# Antibody edits against the NEAT domain of IsdH

A tryptophan links a short helix to a strand at this site on the NEAT domain of Staphylococcus aureus iron-regulated surface determinant protein H (IsdH). All structures and binding effects described here came from a model, and none was measured experimentally.

Target: TADNWRPIDFQMKNDKGERQFYHYASTVEPATVIFTKTGPIIELGLKTASTWKKFEVYEGDKKLPVELVSYDSDKDYAYIRFPVSNGTREVKIVSSIEYGENIHEDYDYTLMVFAQPITNNPDDYVD

Starting antibody Fv: VH: QVQLVQSGAEVKKPGASVKVSCKAFGYTFTDYNIHWVRQAPGQGLEWVGWILKYFGVANYAQKFQGRVTMTRDTSISTAYMELSRLRSDDTAVYYCARPRGSRASIDIWGQGTMVTVSS VL: DIQMTQSPSSVSASVGDRVTIACRASESVGNLLNWYQQRPGKAPQLLIYAASSLASGVPSRFSGSGSGTDFTLTINSLQPEDFATYYCQQRSKFYWTFGGGTKLEIK

In silico complex, binder last:
């Protein structure tokens, strides 16, 4: 059978290495690694999709192409995809939110740290 | 001078479609979601749906699923609502509206667009 | 979907009267309940947000109260300009639902 994806756990950390509570609470865990001919792709669910003003993902200094692939309107979840390099342990998220009665927060550094290096081989994952 | 300006009144036959525009002025269009609310003559307010500020995806009230499409053109700060397979009970004033923040109360309403569906 | 029930559907009152309008949600909405005023021929205007907070420019004779499922809009010392229809609206979910409206007529 075609076995083209695996779940992947992650943590969210700020620039001091501390837990980034908002991003951890506002994303769907686990994420999904999708194995393709051109490399691994991460699919991540964003809770409260209506609150995001910006959600950019970087691998080092390289801004990754982020694609919206689905929206669960009952939950207000947006699912995005971005490719990563083989062996990647982490990506940087630059994001902004607006919620409630004109409350704005900008997050210029959040680190999404994968539970294991991301590879393009399902055999490297438990299951 | 924050305002939402809507396209003019429309008269349509049953079975046709209508596309209402809503242009934003005086604020950054992509900072706010846009809601659509309608009101039939002499009736109450009815939420039609909304389009999200960043992702540009829409969510519709169940009653309108399959007949409504909400889109936008961020380059001209304009939102659109298209309603298809019109019937006489779609006759209403259609409003676009901006909330104060995401999932917050509405603070800016467009002037409304009357859509009349008659044979 | 959360259903919002307003009562009464209409009320006739005199200038100076105290008027109360009720709104009931079919499930808890916490304090995420708004009130709108709509004068004839005009777009609605936000009156009260978060159940009890007055929107900018709204006279202090208006007040809101309640939480959970039961909410009340009160107008103290009714004025001629308060002739309008009033709607409650829940925003606890991404979708919105409005009450059926209460038409206030001034004698």
């Amino acid at each position: 059978t075609a076995d083209n994806w695996r779940p992947i756990d992650f943590q969210m950390k700020n620039d001091k290495g501390e837990r980034q509570f908002y991003h951890y609470a506002s994303t769907v865990e686990p994420a999904t690694v999708i194995f393709t001919k051109t490399g691994p792709i991460i699919e991540l669910g964003l809770k409260t999709a209506s609150t995001w003003k910006k959600f950019e993902v970087y691998e080092g200094d390289k801004k990754l192409p982020v694609e919206l692939v689905s929206y669960d309107s009952d939950k207000d979840y947006a699912y995005i995809r971005f490719p990563v390099s083989n062996g990647t342990r982490e990506v940087k998220i630059v994001s902004s939110i607006e919620y409630g009665e004109n409350i704005h927060e900008d997050y210029d550094y959040t680190l999404m740290v994968f539970a294991q290096p991301i590879t393009n081989n399902p055999d490297d994952y438990v299951d | 001078q924050v305002q939402l300006v809507q396209s003019g009144a429309e008269v349509k036959k049953p079975g046709a479609s209508v596309k209402v525009s809503c242009k934003a002025f005086g604020y950054t269009f992509t900072d706010y979601n846009i809601h659509w609310v309608r009101q039939a003559p002499g009736q109450g307010l009815e939420w039609v749906g909304w389009i999200l500020k960043y992702f540009g995806v829409a969510n519709y009230a169940q009653k309108f699923q399959g007949r409504v499409t909400m889109t936008r053109d961020t380059s001209i700060s304009t939102a659109y609502m298209e309603l298809s397979r019109l019937r006489s009970d779609d006759t209403a004033v259609y409003y676009c509206a901006r909330p104060r923040g995401s999932r917050a109360s509405i603070d800016i309403w467009g002037q409304g667009t009357m859509v009349t569906v008659s044979s | 979907d959360i259903q919002m029930t307003q009562s009464p559907s209409s009320v006739s009152a005199s200038v100076g009267d105290r008027v109360t309008i009720a709104c009931r949600a079919s499930e808890s909405v916490g304090n995420l309940l708004n009130w709108y005023q709509q004068r004839p021929g005009k777009a609605p205007q936000l009156l009260i947000y978060a159940a009890s907070s007055l929107a900018s420019g709204v006279p202090s004779r208006f007040s809101g109260s309640g939480s959970g499922t039961d909410f009340t809009l009160t107008i103290n010392s009714l004025q001629p300009e308060d002739f309008a229809t009033y709607y409650c609206q829940q925003r606890s979910k991404f979708y919105w639902t409005f009450g059926g409206g209460t038409k206030l007529e001034i004698k």

Numbering runs sequentially along each chain, without an antibody scheme. Binder residues are marked VH or VL, and unmarked residues are the target's. Each trial was made from, and compared with, the best design so far, called the template.

## Trial 1

VH L52I, F55W and V57A came with VL F94L. VH Leu52 had touched Ala49, Ser50 and Tyr71, and VH Phe55 a hydrophobic pocket including Leu46, Trp52, Leu68 and Ile80. VH Val57 had met Leu68 and Tyr71, and VL Phe94 Ser73 and Asp74.

The predicted effect was strongly positive, and this became the template. VH Trp55 traded Trp52 and Ala78 for target Phe55 and Val66, VH Ile52 kept the same partners, VH Ala57 retained only Tyr71, and VL Leu94 reached Asp76. The larger indole may have filled the pocket better, though no edit was isolated.

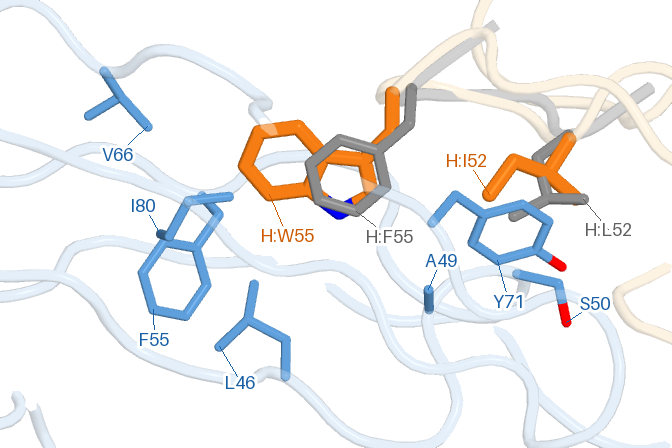
VH F55W and L52I, old side chains gray and new orange, with target Leu46, Ala49, Phe55, Val66 and Tyr71 in blue. Here and below, any dashes link polar atoms that lie close in one sampled model; the text goes by what most predictions agree on, which may be fewer bonds.

## Trial 2

VH K53P and A104I joined VL L94F. VH Lys53 had hydrogen-bonded to the Ser50 backbone and lain against target Thr51, Trp52 and Lys53. VH Ala104 had grazed Gly100 and Glu101, while VL Leu94 touched Asp76.

The predicted effect was neutral, so the template stayed. Neither new VH residue held a contact, but the pose shifted and VH Asn33 bonded to Ser50 and target Lys53, perhaps compensating.

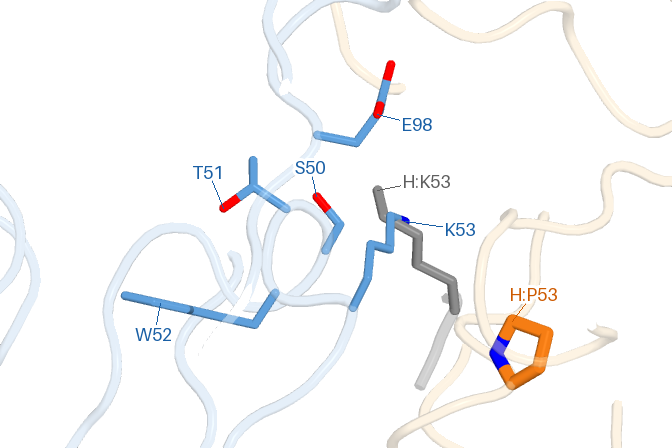
VH K53P beside target Ser50, Thr51, Trp52 and Lys53.

## Trial 3

The edits were VH S102T and R103F with VL A55Q. VH Ser102 had touched Thr51, VH Arg103 had bonded to Ser50 and paired with Asp76, and VL Ala55 had no lasting contact.

By the model, this design was slightly more likely to bind, and it became the template. VH Thr102 hydrogen-bonded to Ser50 and Glu98, VH Phe103 only brushed the target, and VL Gln55 stayed clear. The threonine's bonds may have just outweighed the lost salt bridge.

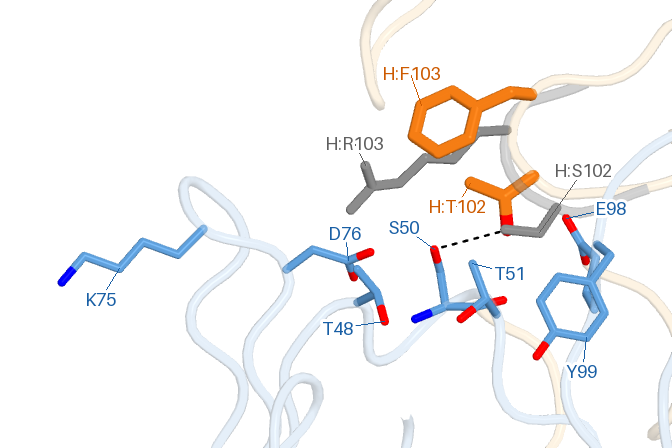
VH S102T and R103F with Ser50, Thr51, Asp76 and Glu98.

## Trial 4

VH Y54D and S105N accompanied VL Y49K. VH Tyr54 had lain along target Lys53 to Phe55, bonding to that strand's backbone. VH Ser105 had hydrogen-bonded to Glu101, which VL Tyr49 grazed.

Binding became far less likely, by the model. No reliable pose emerged, so losing the aromatic ring against the strand is only a plausible cause.

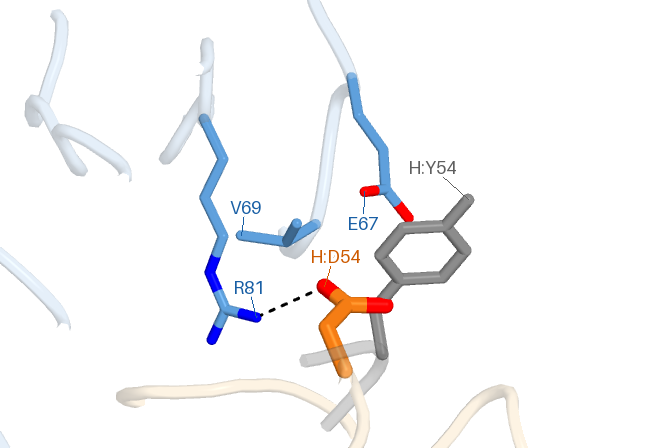
VH Y54D, with the old binder laid onto the new pose, near Glu67, Val69 and Arg81.

## Trial 5

VH I52L, K53P and A57I all fell in CDR-H2. VH Ile52 and VH Ala57 had shared Tyr71, while VH Lys53 had bonded to Ser50 and formed a salt bridge with Glu98.

The predicted effect was negative. VH Leu52 left Ala49 and Tyr71, VH Ile57 covered both, and VH Pro53 held nothing. The bulkier VH Ile57 may have displaced its neighbour.

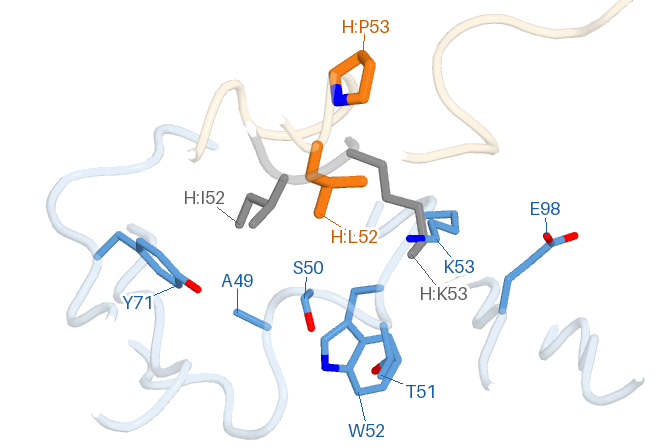
VH I52L and K53P with Ala49, Ser50, Tyr71 and Glu98.

## Trial 6

VH K53S and S105R, with VL Y49T, replaced the lysine spanning Ser50 and Glu98 and two residues facing Glu101.

The model rated this design less likely to bind. VH Ser53 lost contact, and VH Arg105 bonded to Asn102 instead of Glu101. VL Thr49 gained a bond to Glu101, apparently too little to offset the losses.

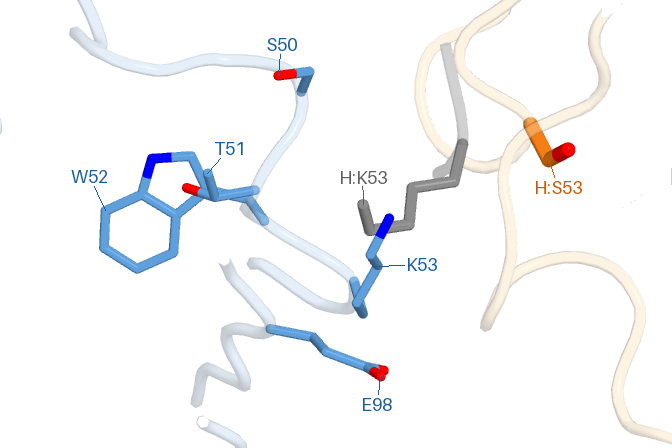
VH K53S near Ser50, Thr51 and Glu98.

## Trial 7

VH I52N, K53L and W55F came with VL S92P. The old VH residues had covered the Ala49 to Thr51 helix and the pocket, whereas VL Ser92 had no regular partner.

The predicted effect was strongly negative, with no trustworthy pose to interpret. A polar amide may have been a poor match for the nonpolar surfaces of Ala49 and Tyr71.

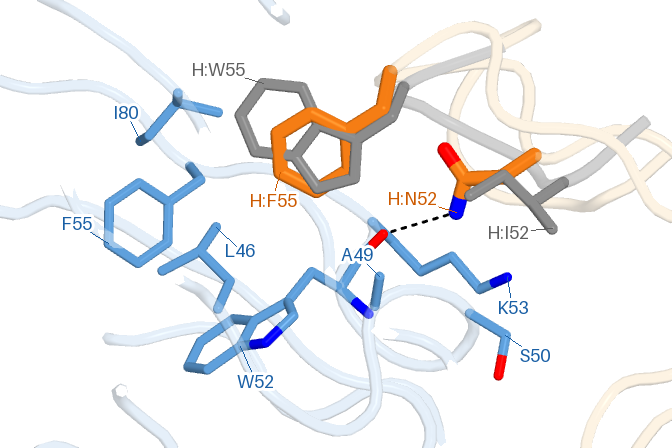
VH W55F and I52N with Leu46, Ala49, Trp52 and Ile80.

## Trial 8

VH K53I and S105G and VL L94T changed residues that had contacted the helix, Glu101 and Asp76, respectively.

The design was about as likely to bind, by the model, and was not kept. Both VH positions lost contact, while VL Thr94 retained Asp76 and bonded to the Ser73 backbone. VH Asn33 again picked up Ser50 and target Lys53, possibly balancing the exchange.

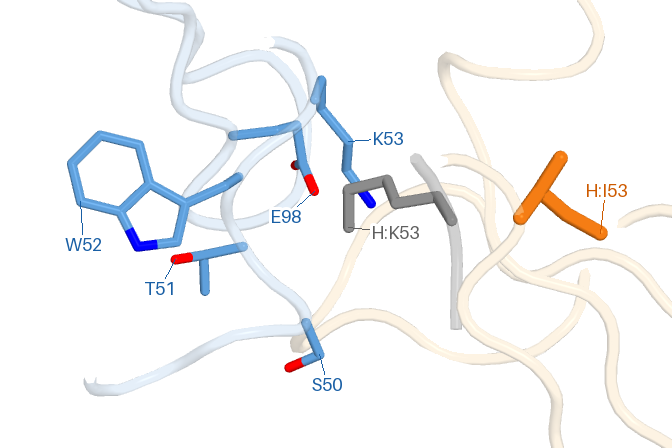
VH K53I beside Ser50, Thr51 and Glu98.

## Trial 9

VH K53I and VL L94T returned, at the helix and Asp76, alongside VH R100K and VL Y95R. VH Arg100 had paired with Glu101 and touched Asn102, and VL Tyr95 had no stable contact.

Predicted binding hardly moved, and the template stood. VH Lys100 preserved the salt bridge, suggesting that either cation could serve. VL Arg95 added bonds to Ser73 and Asp74, while VH Ile53 disengaged.

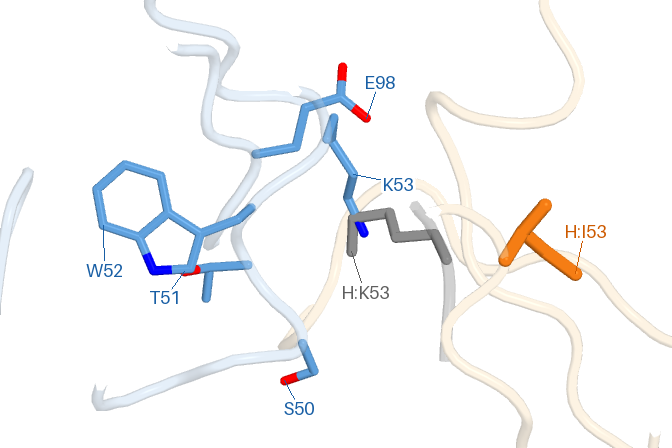
VH K53I with target Ser50, Trp52, Lys53 and Glu98.

## Trial 10

This trial combined VH D31E, I52L and R100S. VH Asp31 had contacted target Lys53, VH Ile52 the helix and Tyr71, and VH Arg100 Glu101 and Asn102.

By the model, the result was much less likely to bind. VH Leu52 kept its partners, but VH Ser100 could not sustain the salt bridge. VH Glu31 paired with target Lys53 yet sat close to Glu98. Lost attraction and added repulsion probably both mattered.

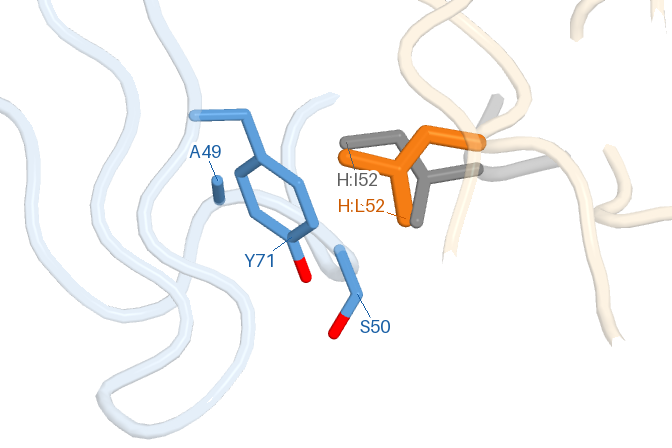
VH I52L against Ala49, Ser50 and Tyr71.

## Trial 11

VH I52L, K53T and W55F altered the two residues over the helix and the one in the pocket.

The predicted effect was negligible, leaving the template unchanged. VH Leu52 held the same contacts, VH Thr53 made none, and VH Phe55 touched Leu46, Trp52 and Leu68. Phenylalanine thus seemed tolerable, a reason not to credit trial 1 to tryptophan alone.

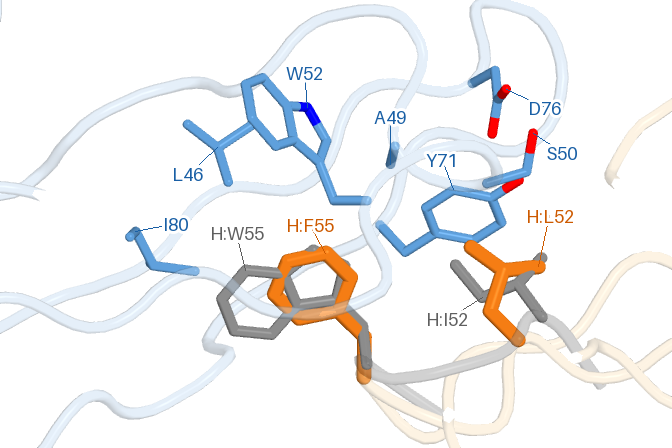
VH W55F and I52L with Leu46, Ala49, Trp52 and Tyr71.

## Trial 12

VH Y32M, I52S, W55M and N59L were made together. VH Tyr32 had skimmed Asn102, VH Ile52 and VH Trp55 had covered the helix and pocket, and VH Asn59 had hydrogen-bonded to Ser73.

A large negative effect was predicted, and the binder could not be placed with confidence. Giving up an aromatic ring, a branched hydrophobe and a hydrogen-bonding amide at once may have been too costly.

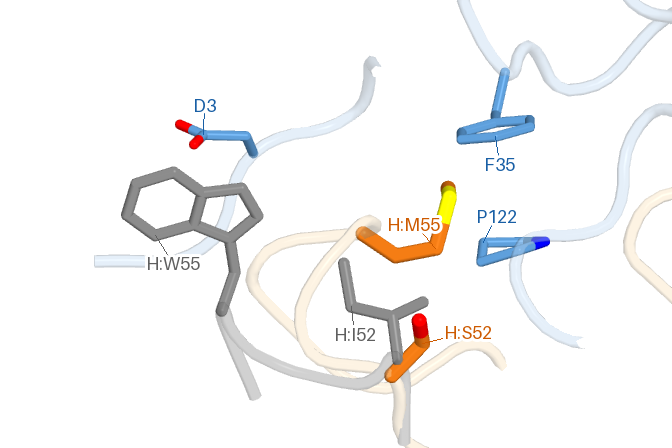
VH W55M and I52S, with the old binder laid onto the new pose, near Asp3, Phe35 and Pro122.

## Trial 13

VH A104S came with VL R91S and L94T. VH Ala104 had rested on Glu101, VL Arg91 had formed a salt bridge to it, and VL Leu94 had touched Asp76.

This design was more likely to bind, by the model, and became the template. VH Ser104 lay against Gly100, VL Thr94 kept Asp76, and VL Ser91 lost contact. Small polar groups may have suited these acidic edges, but the contacts did not clearly explain the gain.

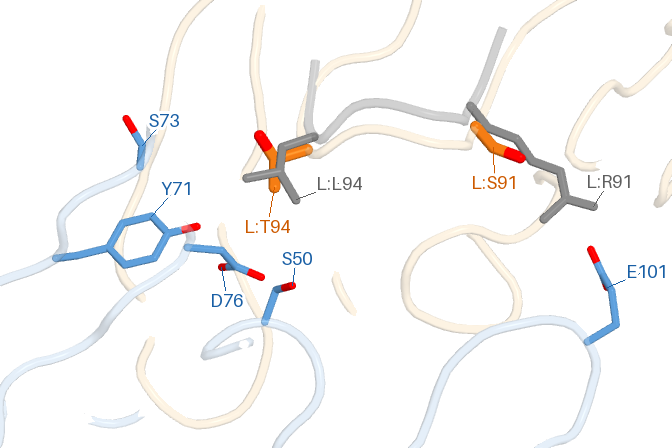
VL L94T and R91S with Ser73, Asp76 and Glu101.

## Trial 14

The edits were VH I52T, A57V, G101K and T102L. The first two positions had touched Tyr71, VH Gly101 had brushed Glu98 and Gly100, and VH Thr102 had bonded to the Ser50 and Gly100 backbones.

The model made binding far less likely and gave no dependable pose. Leucine lacks threonine's hydroxyl, and added CDR-H3 bulk or reduced packing at VH position 52 could also have hurt.

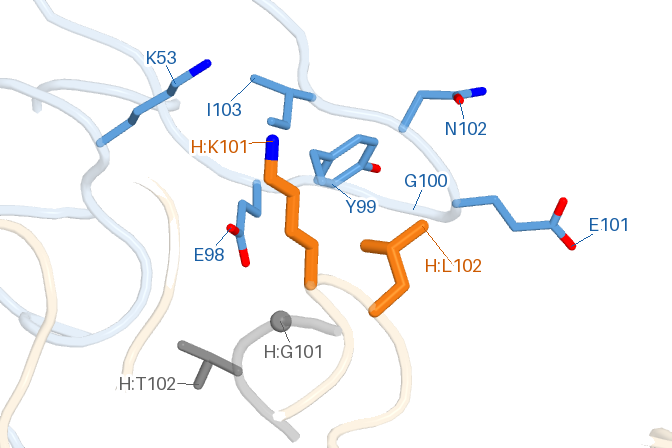
VH T102L and G101K, with the old binder laid onto the new pose, near Glu98, Tyr99, Gly100 and Glu101.

## Trial 15

VH K53P, S105G and D107V followed. VH Lys53 had bonded to the Ser50 and Glu98 backbones and VH Ser105 to Glu101, while VH Asp107 had no consistent partner.

The predicted effect was neutral, and the edits were dropped. None of the new residues engaged the target, but VH Trp55 gained a bond to the Ala49 backbone, which may have helped compensate.

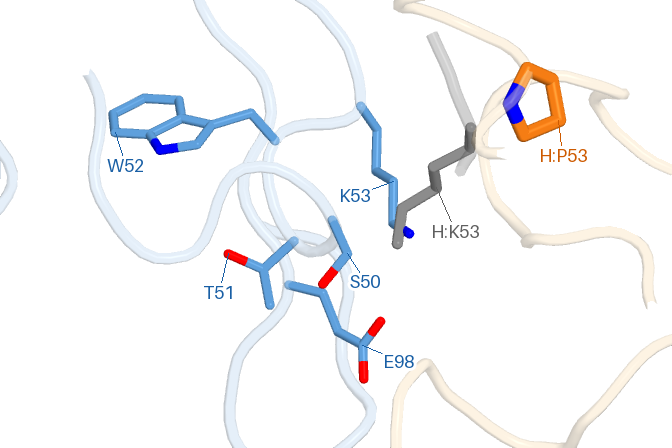
VH K53P near Ser50, Thr51 and Glu98.

## Trial 16

VH S105G joined VL T94L and Y95R. The serine had bonded to Glu101, the threonine had touched Asp76, and the tyrosine had been unengaged.

Binding was about equally likely, by the model, so the template remained. VH Gly105 only grazed Glu101, VL Leu94 kept Asp76, and VL Arg95 paired with Asp74. As in trial 9, that bridge came without net gain, perhaps because burying charges costs hydration.

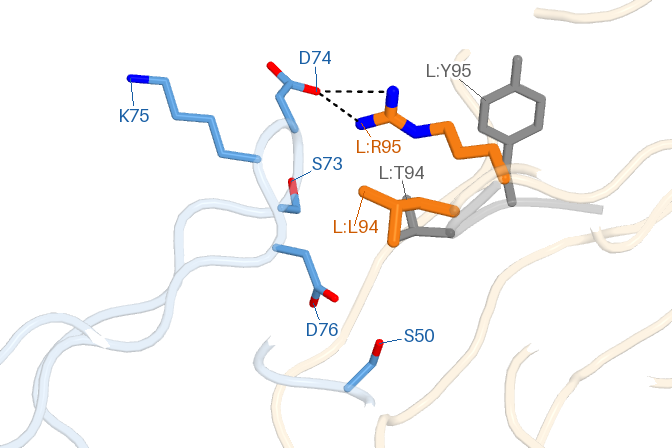
VL T94L and Y95R with Ser73, Asp74 and Asp76.

## Trial 17

VH N59H and S105K and VL T94Q replaced partners of Ser73, Glu101 and Asp76, respectively.

The predicted effect was sharply negative. VH His59 and VL Gln94 kept those partners, but VH Lys105 scarcely met Glu101 despite its charge. VH Trp55 lost Leu68 and VH Thr102 lost Ser50, suggesting that the larger side chains disturbed the wider fit.

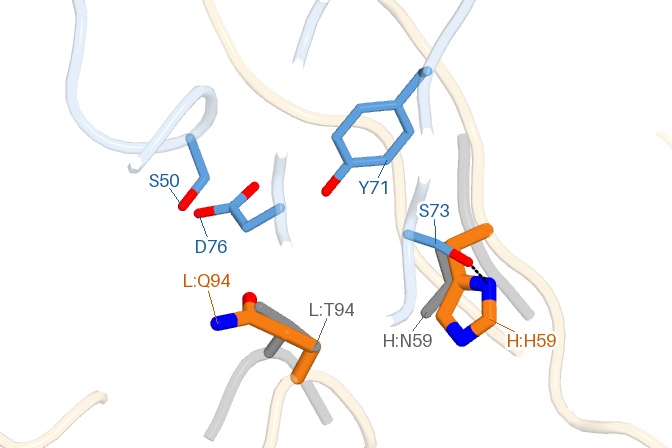
VH N59H and VL T94Q with Tyr71, Ser73 and Asp76.

## The final design and what the target favors

The best design came from trial 13 and was far more likely to bind than the start, by the model. It carried VH L52I, F55W, V57A, S102T, R103F and A104S, with VL A55Q, R91S and F94T.

Final sequence: VH: QVQLVQSGAEVKKPGASVKVSCKAFGYTFTDYNIHWVRQAPGQGLEWVGWIIKYWGAANYAQKFQGRVTMTRDTSISTAYMELSRLRSDDTAVYYCARPRGTFSSIDIWGQGTMVTVSS VL: DIQMTQSPSSVSASVGDRVTIACRASESVGNLLNWYQQRPGKAPQLLIYAASSLQSGVPSRFSGSGSGTDFTLTINSLQPEDFATYYCQQSSKTYWTFGGGTKLEIK

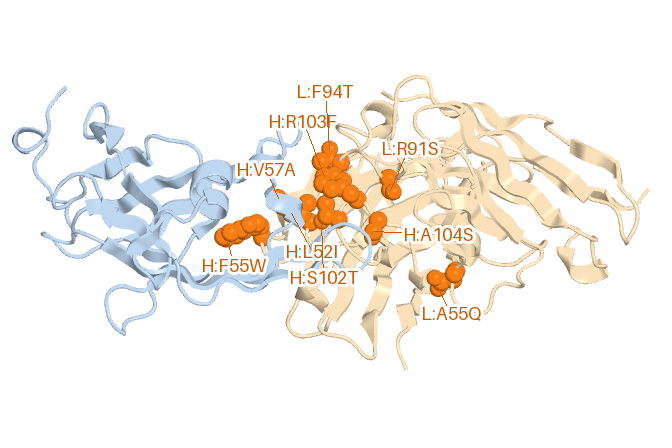
The final complex, with the target pale blue, the binder pale orange and side chains that differ from the start as orange spheres.

The predictions favor a hydrophobic CDR-H2 core: an aromatic residue at VH 55 in the Leu46 and Leu68 pocket, isoleucine or sometimes leucine at VH 52 against Ala49 and Tyr71, and VH Tyr54 along the strand. Around it, they favor a cation at VH 100 for Glu101, a small hydroxyl side chain at VH 102 for Ser50, VH Asn59 at Ser73, and serine or glycine at VH 105. VH Lys53 was often replaceable despite its contacts.

Since edits always came in groups, the cautions remain inferences. The predictions argue against polar residues at VH 52, losing the rings at VH 54 and 55, and added bulk at VH 101, 102 or 105. They give no reason to expect that extra salt bridges alone will improve binding.